Side-chain changes in a minibinder against a bacterial PIN domain-containing protein

The target was a bacterial PIN domain-containing protein.

Target sequence: MDIVSDASAFLAVALNEADREWVIEKTSGCGIISPEVLPYEIGNALIAVKRKGRLTDREVLWAFDVAQSIAVRLVSVKIHDALRIATRFNIYAYDAYYVECCLENRLPLMSLDERMCEVARKLGIKVVG

Starting binder: QRLLFPNMTRAEAEELFRQVDEIVDSGSPRADELFRELFARAGVPPPVAEGFLEFARSLAAAR

Computed backbone of the complex, before any changes:
């Protein structure tokens, strides 16, 4: 069984956040598929957390390595279709890429981002949880 | 508040990672035991240490 997962789920695992065990449980035995932007979004989020003083330089690199150790298949998405979602629901393009990925592959979404999950549900996408 | 290892000082976290890197670079067949000992000495709770051990094995295997 395959799922689409966004950066929030990967970060929960990599940073040992409170939702780490839930994410691991819900993704256990699943193949993970994500848009090609996923590793760049993870990198950007880690730097943002470091700039807030919550991670050291070495911890950023460690957390990225942990996130990269999670098996995922990176796929392209139809950007024009994703941008139609982004404009329709007034969300960032990066969020829309994950929602579009779910539609193109007919897969459920795993995300800790409430807004992304809300948009997915409105489009008939099953949200894990 | 610090993430990842919130109960460690910055200096303690830096030392932990120096030792992780040494274990990885050594290619030791006892890497799992060495990581477990390291995390125990660092005061990492056993459930957290076991989670980190899984990805530490992944790092060692990638080298």
């Amino acid at each position: 069984m395959d799922i689409v997962s966004d950066a929030s789920a990967f970060l929960a695992v990599a940073l040992n956040e409170a939702d780490r065990e839930w994410v691991i449980e819900k993704t256990s035995g699943c193949g993970i598929i994500s848009p090609e932007v996923l590793p760049y979004e993870i990198g950007n989020a880690l730097i943002a957390v470091k700039r807030k003083g919550r991670l050291t330089d070495r911890e950023v690199l460690w957390a990225f390595d942990v996130a990269q150790s999670i098996a995922v298949r990176l796929v392209s998405v139809k950007i024009h279709d994703a941008l139609r979602i982004a404009t329709r629901f007034n969300i960032y393009a990066y969020d829309a890429y994950y929602v579009e990925c779910c539609l193109e592959n007919r897969l459920p979404l795993m995300s800790l981002d409430e807004r992304m999950c809300e948009v997915a549900r409105k489009l008939g996408i099953k949200v894990v949880g | 508040q610090r993430l990842l290892f919130p109960n460690m000082t910055r200096a303690e976290a830096e030392e932990l990672f120096r030792q992780v890197d040494e274990i990885v670079d050594s290619g030791s067949p006892r890497a799992d035991e060495l990581f477990r000992e390291l995390f125990a000495r660092a005061g990492v709770p056993p459930p957290v240490a076991e989670g980190f051990l899984e990805f530490a094995r992944s790092l060692a295997a990638a080298r």

All structures and outcomes here are a model's predictions, unverified by measurement.

The first candidate combined V20L in binder helix 1 with F52G in helix 3. Neither old residue had assignable contacts, because the starting binder could not be placed reliably. The pair made the binder's predicted binding far better, and this became the parent sequence. L20 grazed target R58 and W62, and G52 grazed that same tryptophan. Removing the phenylalanine may have made room for W62, but neither mutation was tested alone.

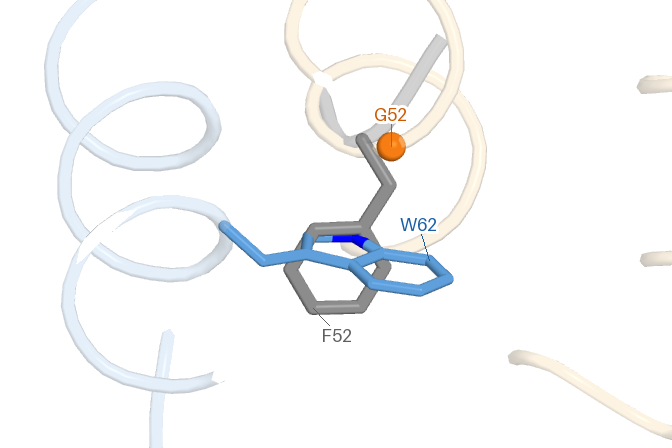
F52G near target W62, with the old binder laid onto the new pose, the old side chain gray, the new one orange and target residues blue. In every panel, a dashed line is a polar contact in that particular model; the text follows the consensus of the predictions, so the two can differ.

Next came Q1E, in the binder's N-terminal loop, with F55H in helix 3. Q1 had brushed target R54, while F55 lay against target L61, W62 and D65, with a backbone hydrogen bond to D65. Adding these was expected to make binding far weaker. E1 formed a backbone hydrogen bond to target R54, and H55 kept the same neighbors and a hydrogen bond to D65. However, binder L4 lost target A63, and binder L16 and V48 lost interactions with target W62, suggesting a shifted fit.

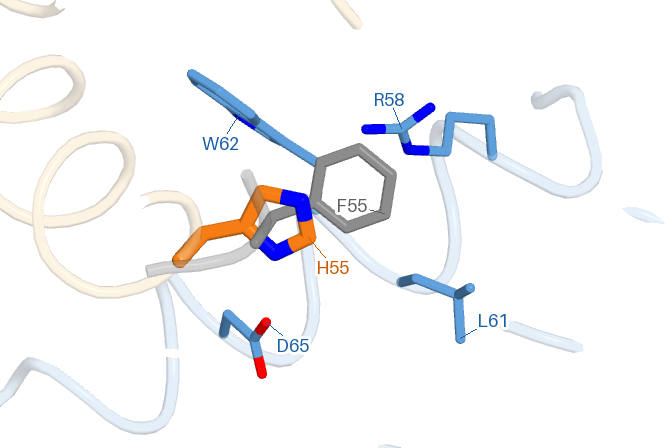
F55H with target R58, L61, W62 and D65.

L3E replaced a loop leucine that rested on target L15 and R54 and shared a backbone-to-backbone hydrogen bond with R54. Once it was made, the modelled grip was far looser than that of the parent sequence. E3 held no lasting contact, and binder L4, F5 and L16 each lost packing, although P6 and P47 picked up target N16 and I24, respectively. A charge probably suited this largely nonpolar patch poorly, even beside an arginine.

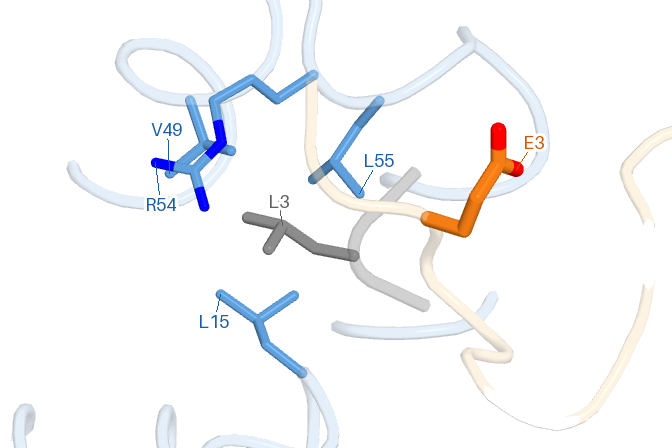
L3E with target L15, V49, R54 and L55.

N7R changed a loop residue that only skimmed target E17. Following it, the binder was predicted to bind far more weakly. No reliable complex emerged, and the faint original contact did not explain why. An opposite charge nearby was evidently not enough to favor arginine.

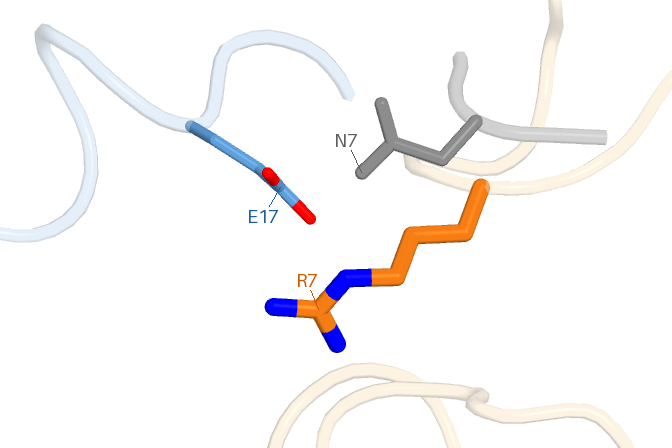
N7R near target E17, with the variant laid onto the earlier pose.

F17E in helix 1 came with G51K in helix 3. F17 had sat against target R58, E59 and W62, while G51 lightly touched target W62, D65 and V66. Relative to the parent sequence, computed binding deteriorated sharply. The binder's position became uncertain. Losing the ring and crowding the glycine site were both plausible causes.

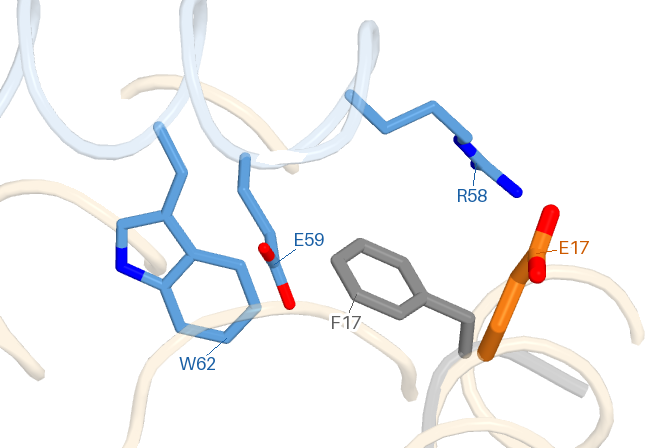
F17E near target R58, E59 and W62, with the variant laid onto the earlier pose.

F17I alone replaced the same ring on target R58, E59 and W62 with another hydrophobic side chain. It made predicted binding far worse, leaving no dependable binding mode. Hydrophobicity alone seemed insufficient: a branched isoleucine probably could not cover the surface that a flat ring did.

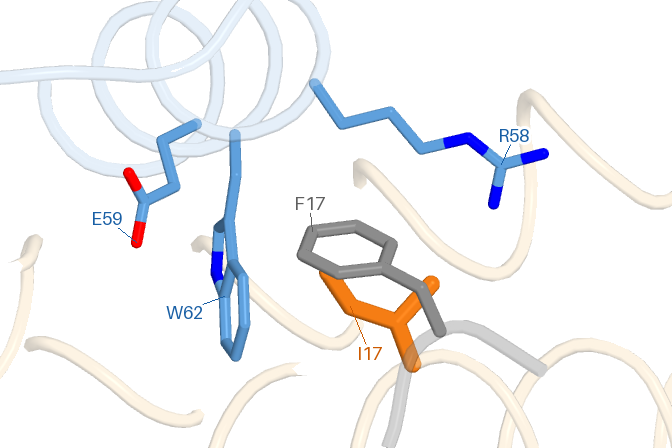
F17I with target R58, E59 and W62.

Another candidate paired F5N in the loop with P47V in helix 3. F5 had contacted target E59 and W62, and P47 target R20. Adding the two was expected to weaken binding greatly. N5 merely brushed target N16, V47 grazed target V13 and I24, and binder L3 and L4 lost packing too. The phenylalanine may have anchored the loop, though the proline change could also have contributed.

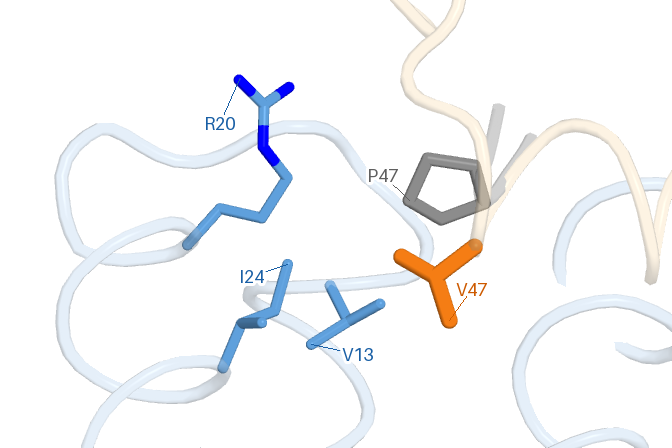
P47V with target V13, R20 and I24.

L4I in the loop was combined with D21L in helix 1. L4 had nestled against target E59, W62 and A63, and D21 formed a salt bridge with target R58. With both made, the predicted grip was far looser, and the model could not settle on a complex. Leucine cannot form that salt bridge, which was a likely cost, but the altered branching at position 4 might also have mattered.

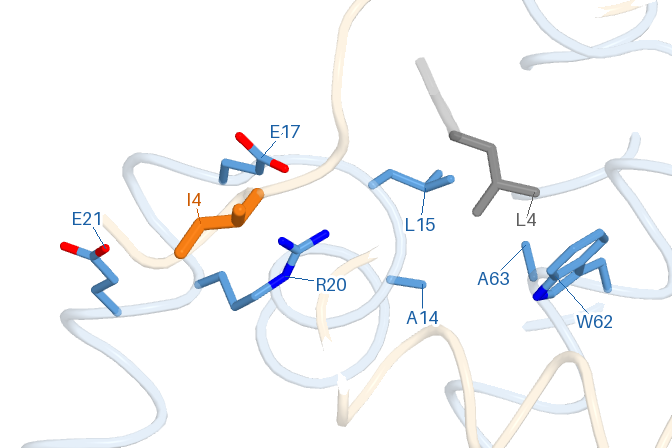
L4I near target A14, L15, E17, R20, E21, W62 and A63, with the variant laid onto the earlier pose.

E50T altered a helix 3 residue with no consistent target contact. Following it, the binder bound far more weakly in the model. T50 just reached target S69, while binder L4 lost target A63 and binder P47 lost target R20. The effect may have been indirect, since threonine favors helices less than glutamate does.

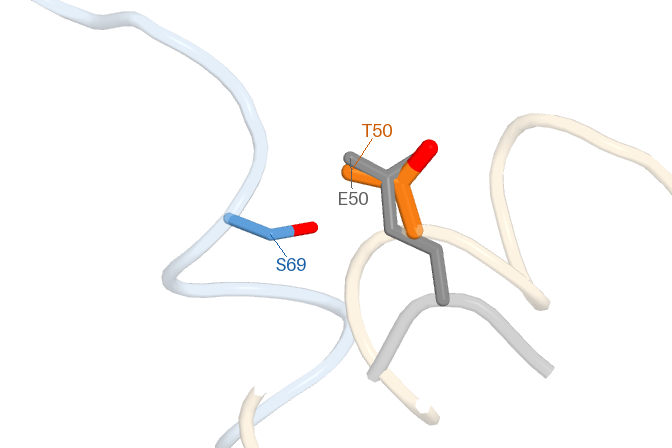
E50T with target S69.

V48M lengthened a helix 3 residue that met target W62 through packing and a backbone hydrogen bond. Against the parent sequence, predicted binding deteriorated greatly. M48 kept the hydrogen bond but leaned on target V66 instead, and binder F5 lost target E59. The longer side chain probably did not fit where valine had.

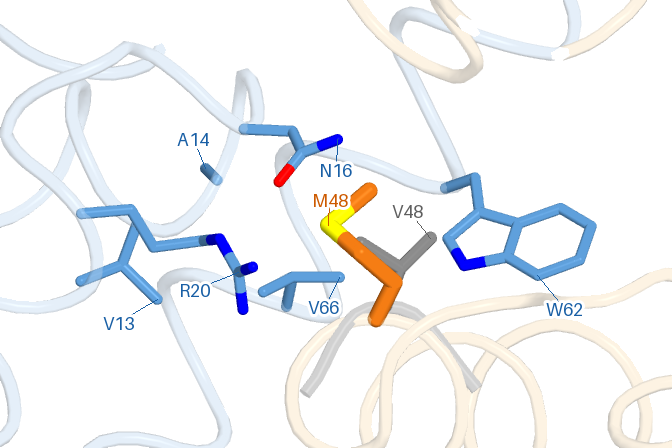
V48M with target V13, A14, N16, R20, W62 and V66.

E54I replaced a helix 3 glutamate lying against target D65. It made predicted binding better and was carried into the parent sequence. I54 still contacted target D65 and added S69. The likely benefit was removing a negative charge beside an aspartate while supplying more nonpolar packing.

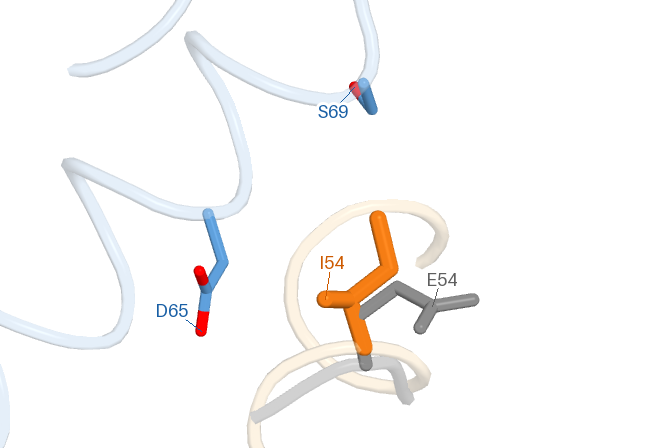
E54I with target D65 and S69.

F17H and V48Y then changed two binder residues that both touched target W62, with F17 also covering target R58 and E59. Adding them was expected to make binding far weaker. No trustworthy placement remained. Histidine may have been too small and polar, or tyrosine too bulky, consistent with the earlier single changes at these positions.

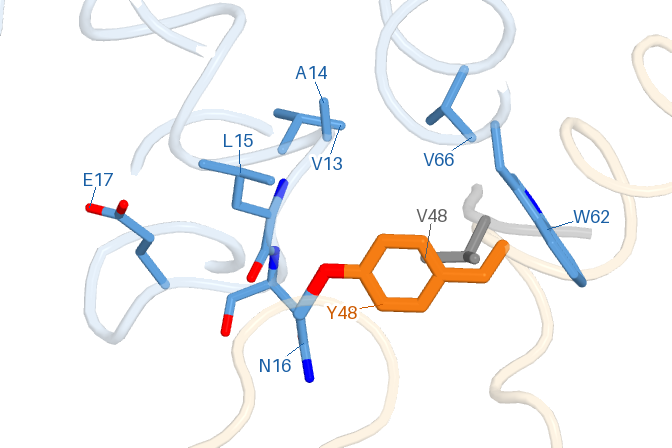
V48Y with nearby target residues, including N16, W62 and V66.

L3I was tried with F55Y. The loop leucine had rested on target R54, and the helix 3 phenylalanine on target L61, W62 and D65. Once both were made, the modelled grip was tighter, and this became the parent sequence. I3 packed against target R54 and hydrogen-bonded with it backbone to backbone, while binder L4 gained target L15. Y55 kept the ring's packing and hydrogen-bonded to target R58, though the backbone bond to D65 was gone. Either the added hydroxyl or a better seated loop could have explained the gain.

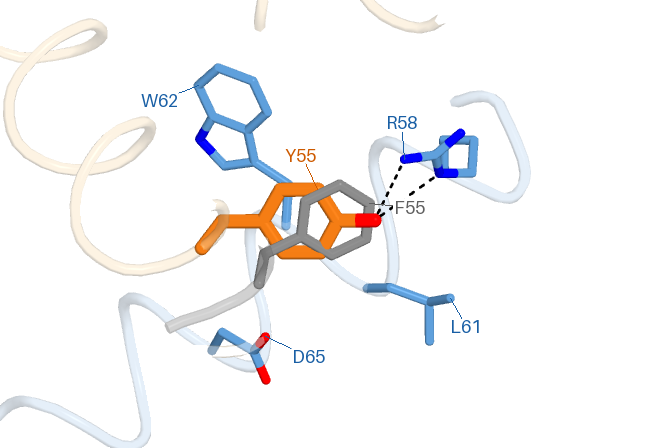
F55Y with target R58, L61, W62 and D65.

R2S in the loop accompanied F17E. R2 had formed a salt bridge with target E59, and F17 still covered target R58, E59 and W62. Following these mutations, the binder was predicted to bind far more weakly and had no well-defined position. Removing a positive partner of target E59 while placing an acid beside it was probably unfavorable, though losing the ring might have sufficed.

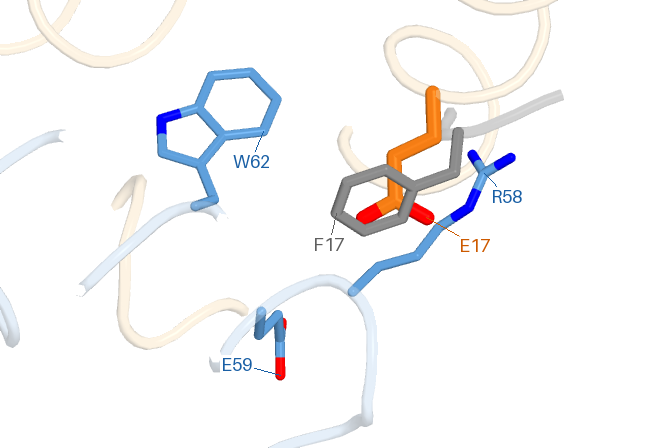
F17E with target R58, E59 and W62.

E50Y changed the helix 3 glutamate, which by now grazed target R20. Relative to the parent sequence, computed binding deteriorated. Y50 found no stable partner. Glutamate's helix preference or a loose attraction to that arginine may have helped, but direct contacts explained little here.

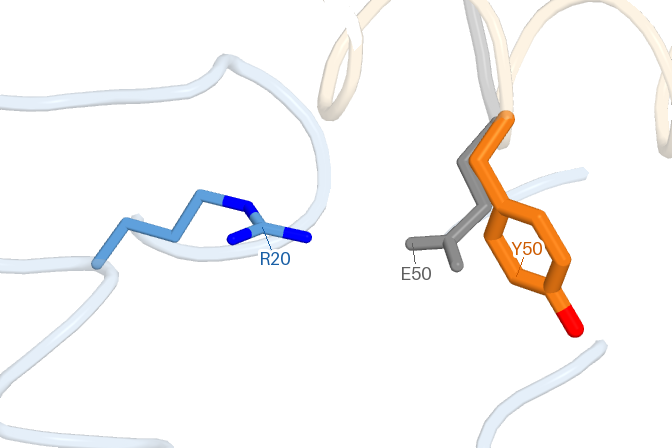
E50Y with target R20.

A13H in helix 1 came with Y55M. A13 had lightly touched target E59, while Y55 hydrogen-bonded to target R58 and lay across L61, W62 and D65. Together they made predicted binding far worse, with no convincing complex. Methionine lacked both ring and hydroxyl, and histidine may have crowded the alanine site, so the cause stayed unresolved.

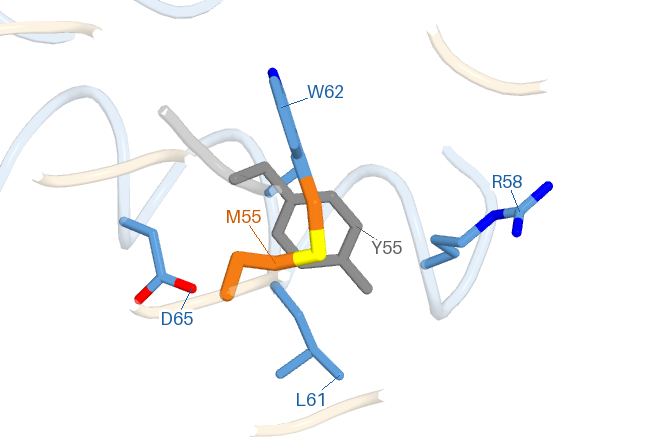
Y55M with target R58, L61, W62 and D65.

L20Y and V48Y put tyrosines into helices 1 and 3, where L20 skimmed target R58 and V48 now rested on target N16. Adding them was expected to weaken binding greatly. The binder could no longer be placed with confidence. Excess bulk was a reasonable guess, particularly after V48M.

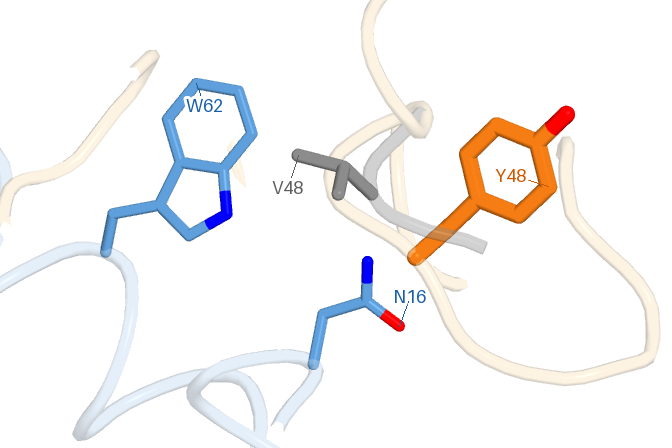
V48Y near target N16 and W62, with the variant laid onto the earlier pose.

F17I was then tried on the updated parent sequence, again replacing the ring against target R58, E59 and W62. Once it was made, the predicted grip was far looser and the arrangement unreliable. The gains elsewhere apparently had not made this phenylalanine dispensable.

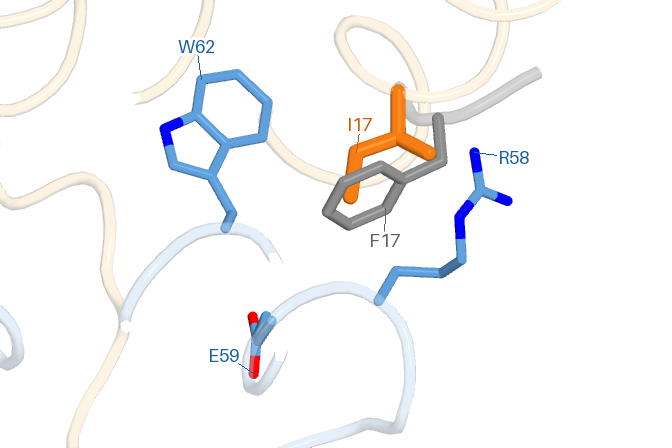
F17I beside target R58, E59 and W62.

I3V was paired with P47T. Binder I3 had packed and hydrogen-bonded with target R54, and P47 lay against target R20. Following both, the binder was predicted to bind about as strongly as before, and the parent sequence was kept. V3 retained the backbone bond and contacted target L15, R54 and L55, while T47 only brushed target R20. Both changes may have been tolerated, or a gain and a loss may have cancelled.

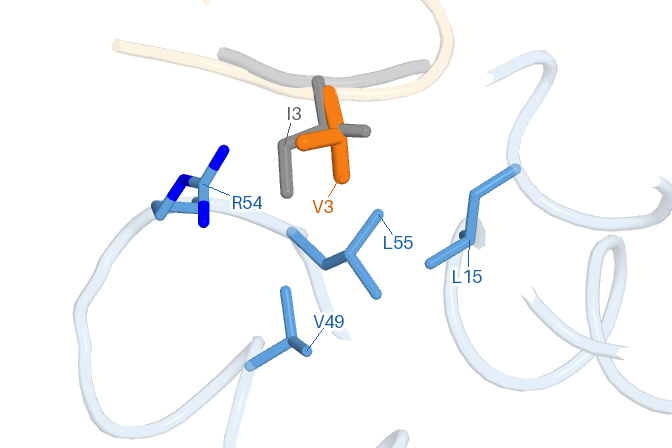
I3V with target L15, V49, R54 and L55.

The best design overall carried L3I, V20L, F52G, E54I and F55Y. Its predicted binding was far better than the starting binder's, and its interface was modelled with confidence.

Final binder: QRILFPNMTRAEAEELFRQLDEIVDSGSPRADELFRELFARAGVPPPVAEGGLIYARSLAAAR

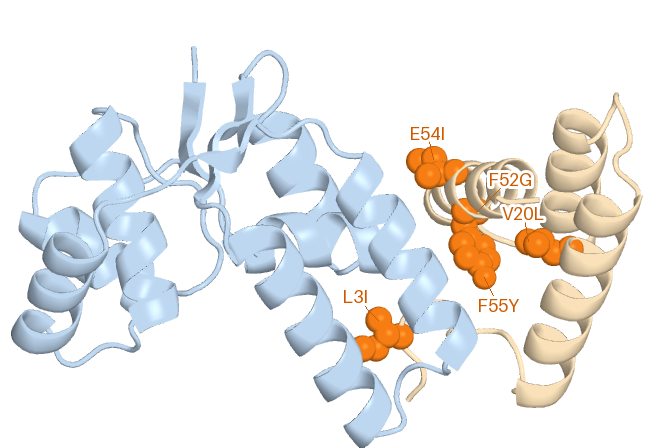
The whole final complex, with the target pale blue, the binder pale orange and side chains that differ from the start as orange spheres.

Taken together, the predictions favored surrounding target W62 with hydrophobic and aromatic side chains, supplied by binder L4, F5, F17, F39 and Y55. Phenylalanine was preferred at position 17 in every comparison, and tyrosine at 55 offered both packing and a hydrogen bond to target R58. Position 3 suited an aliphatic residue whose backbone paired with target R54. Around this core, binder R2 and D21 formed salt bridges with target E59 and R58, respectively, binder S58 hydrogen-bonded to target D65, and binder P47 rested on target R20. Helix 3 did best with compact valine at 48, glutamate at 50 and isoleucine at 54, plus glycine at 52, which was tested only together with leucine at 20.

The predictions argued against acids at binder positions 3 and 54, larger side chains at 48, and removing the rings around target W62. They also disfavored arginine at 7 and threonine or tyrosine at 50, even though those positions hardly touched the target.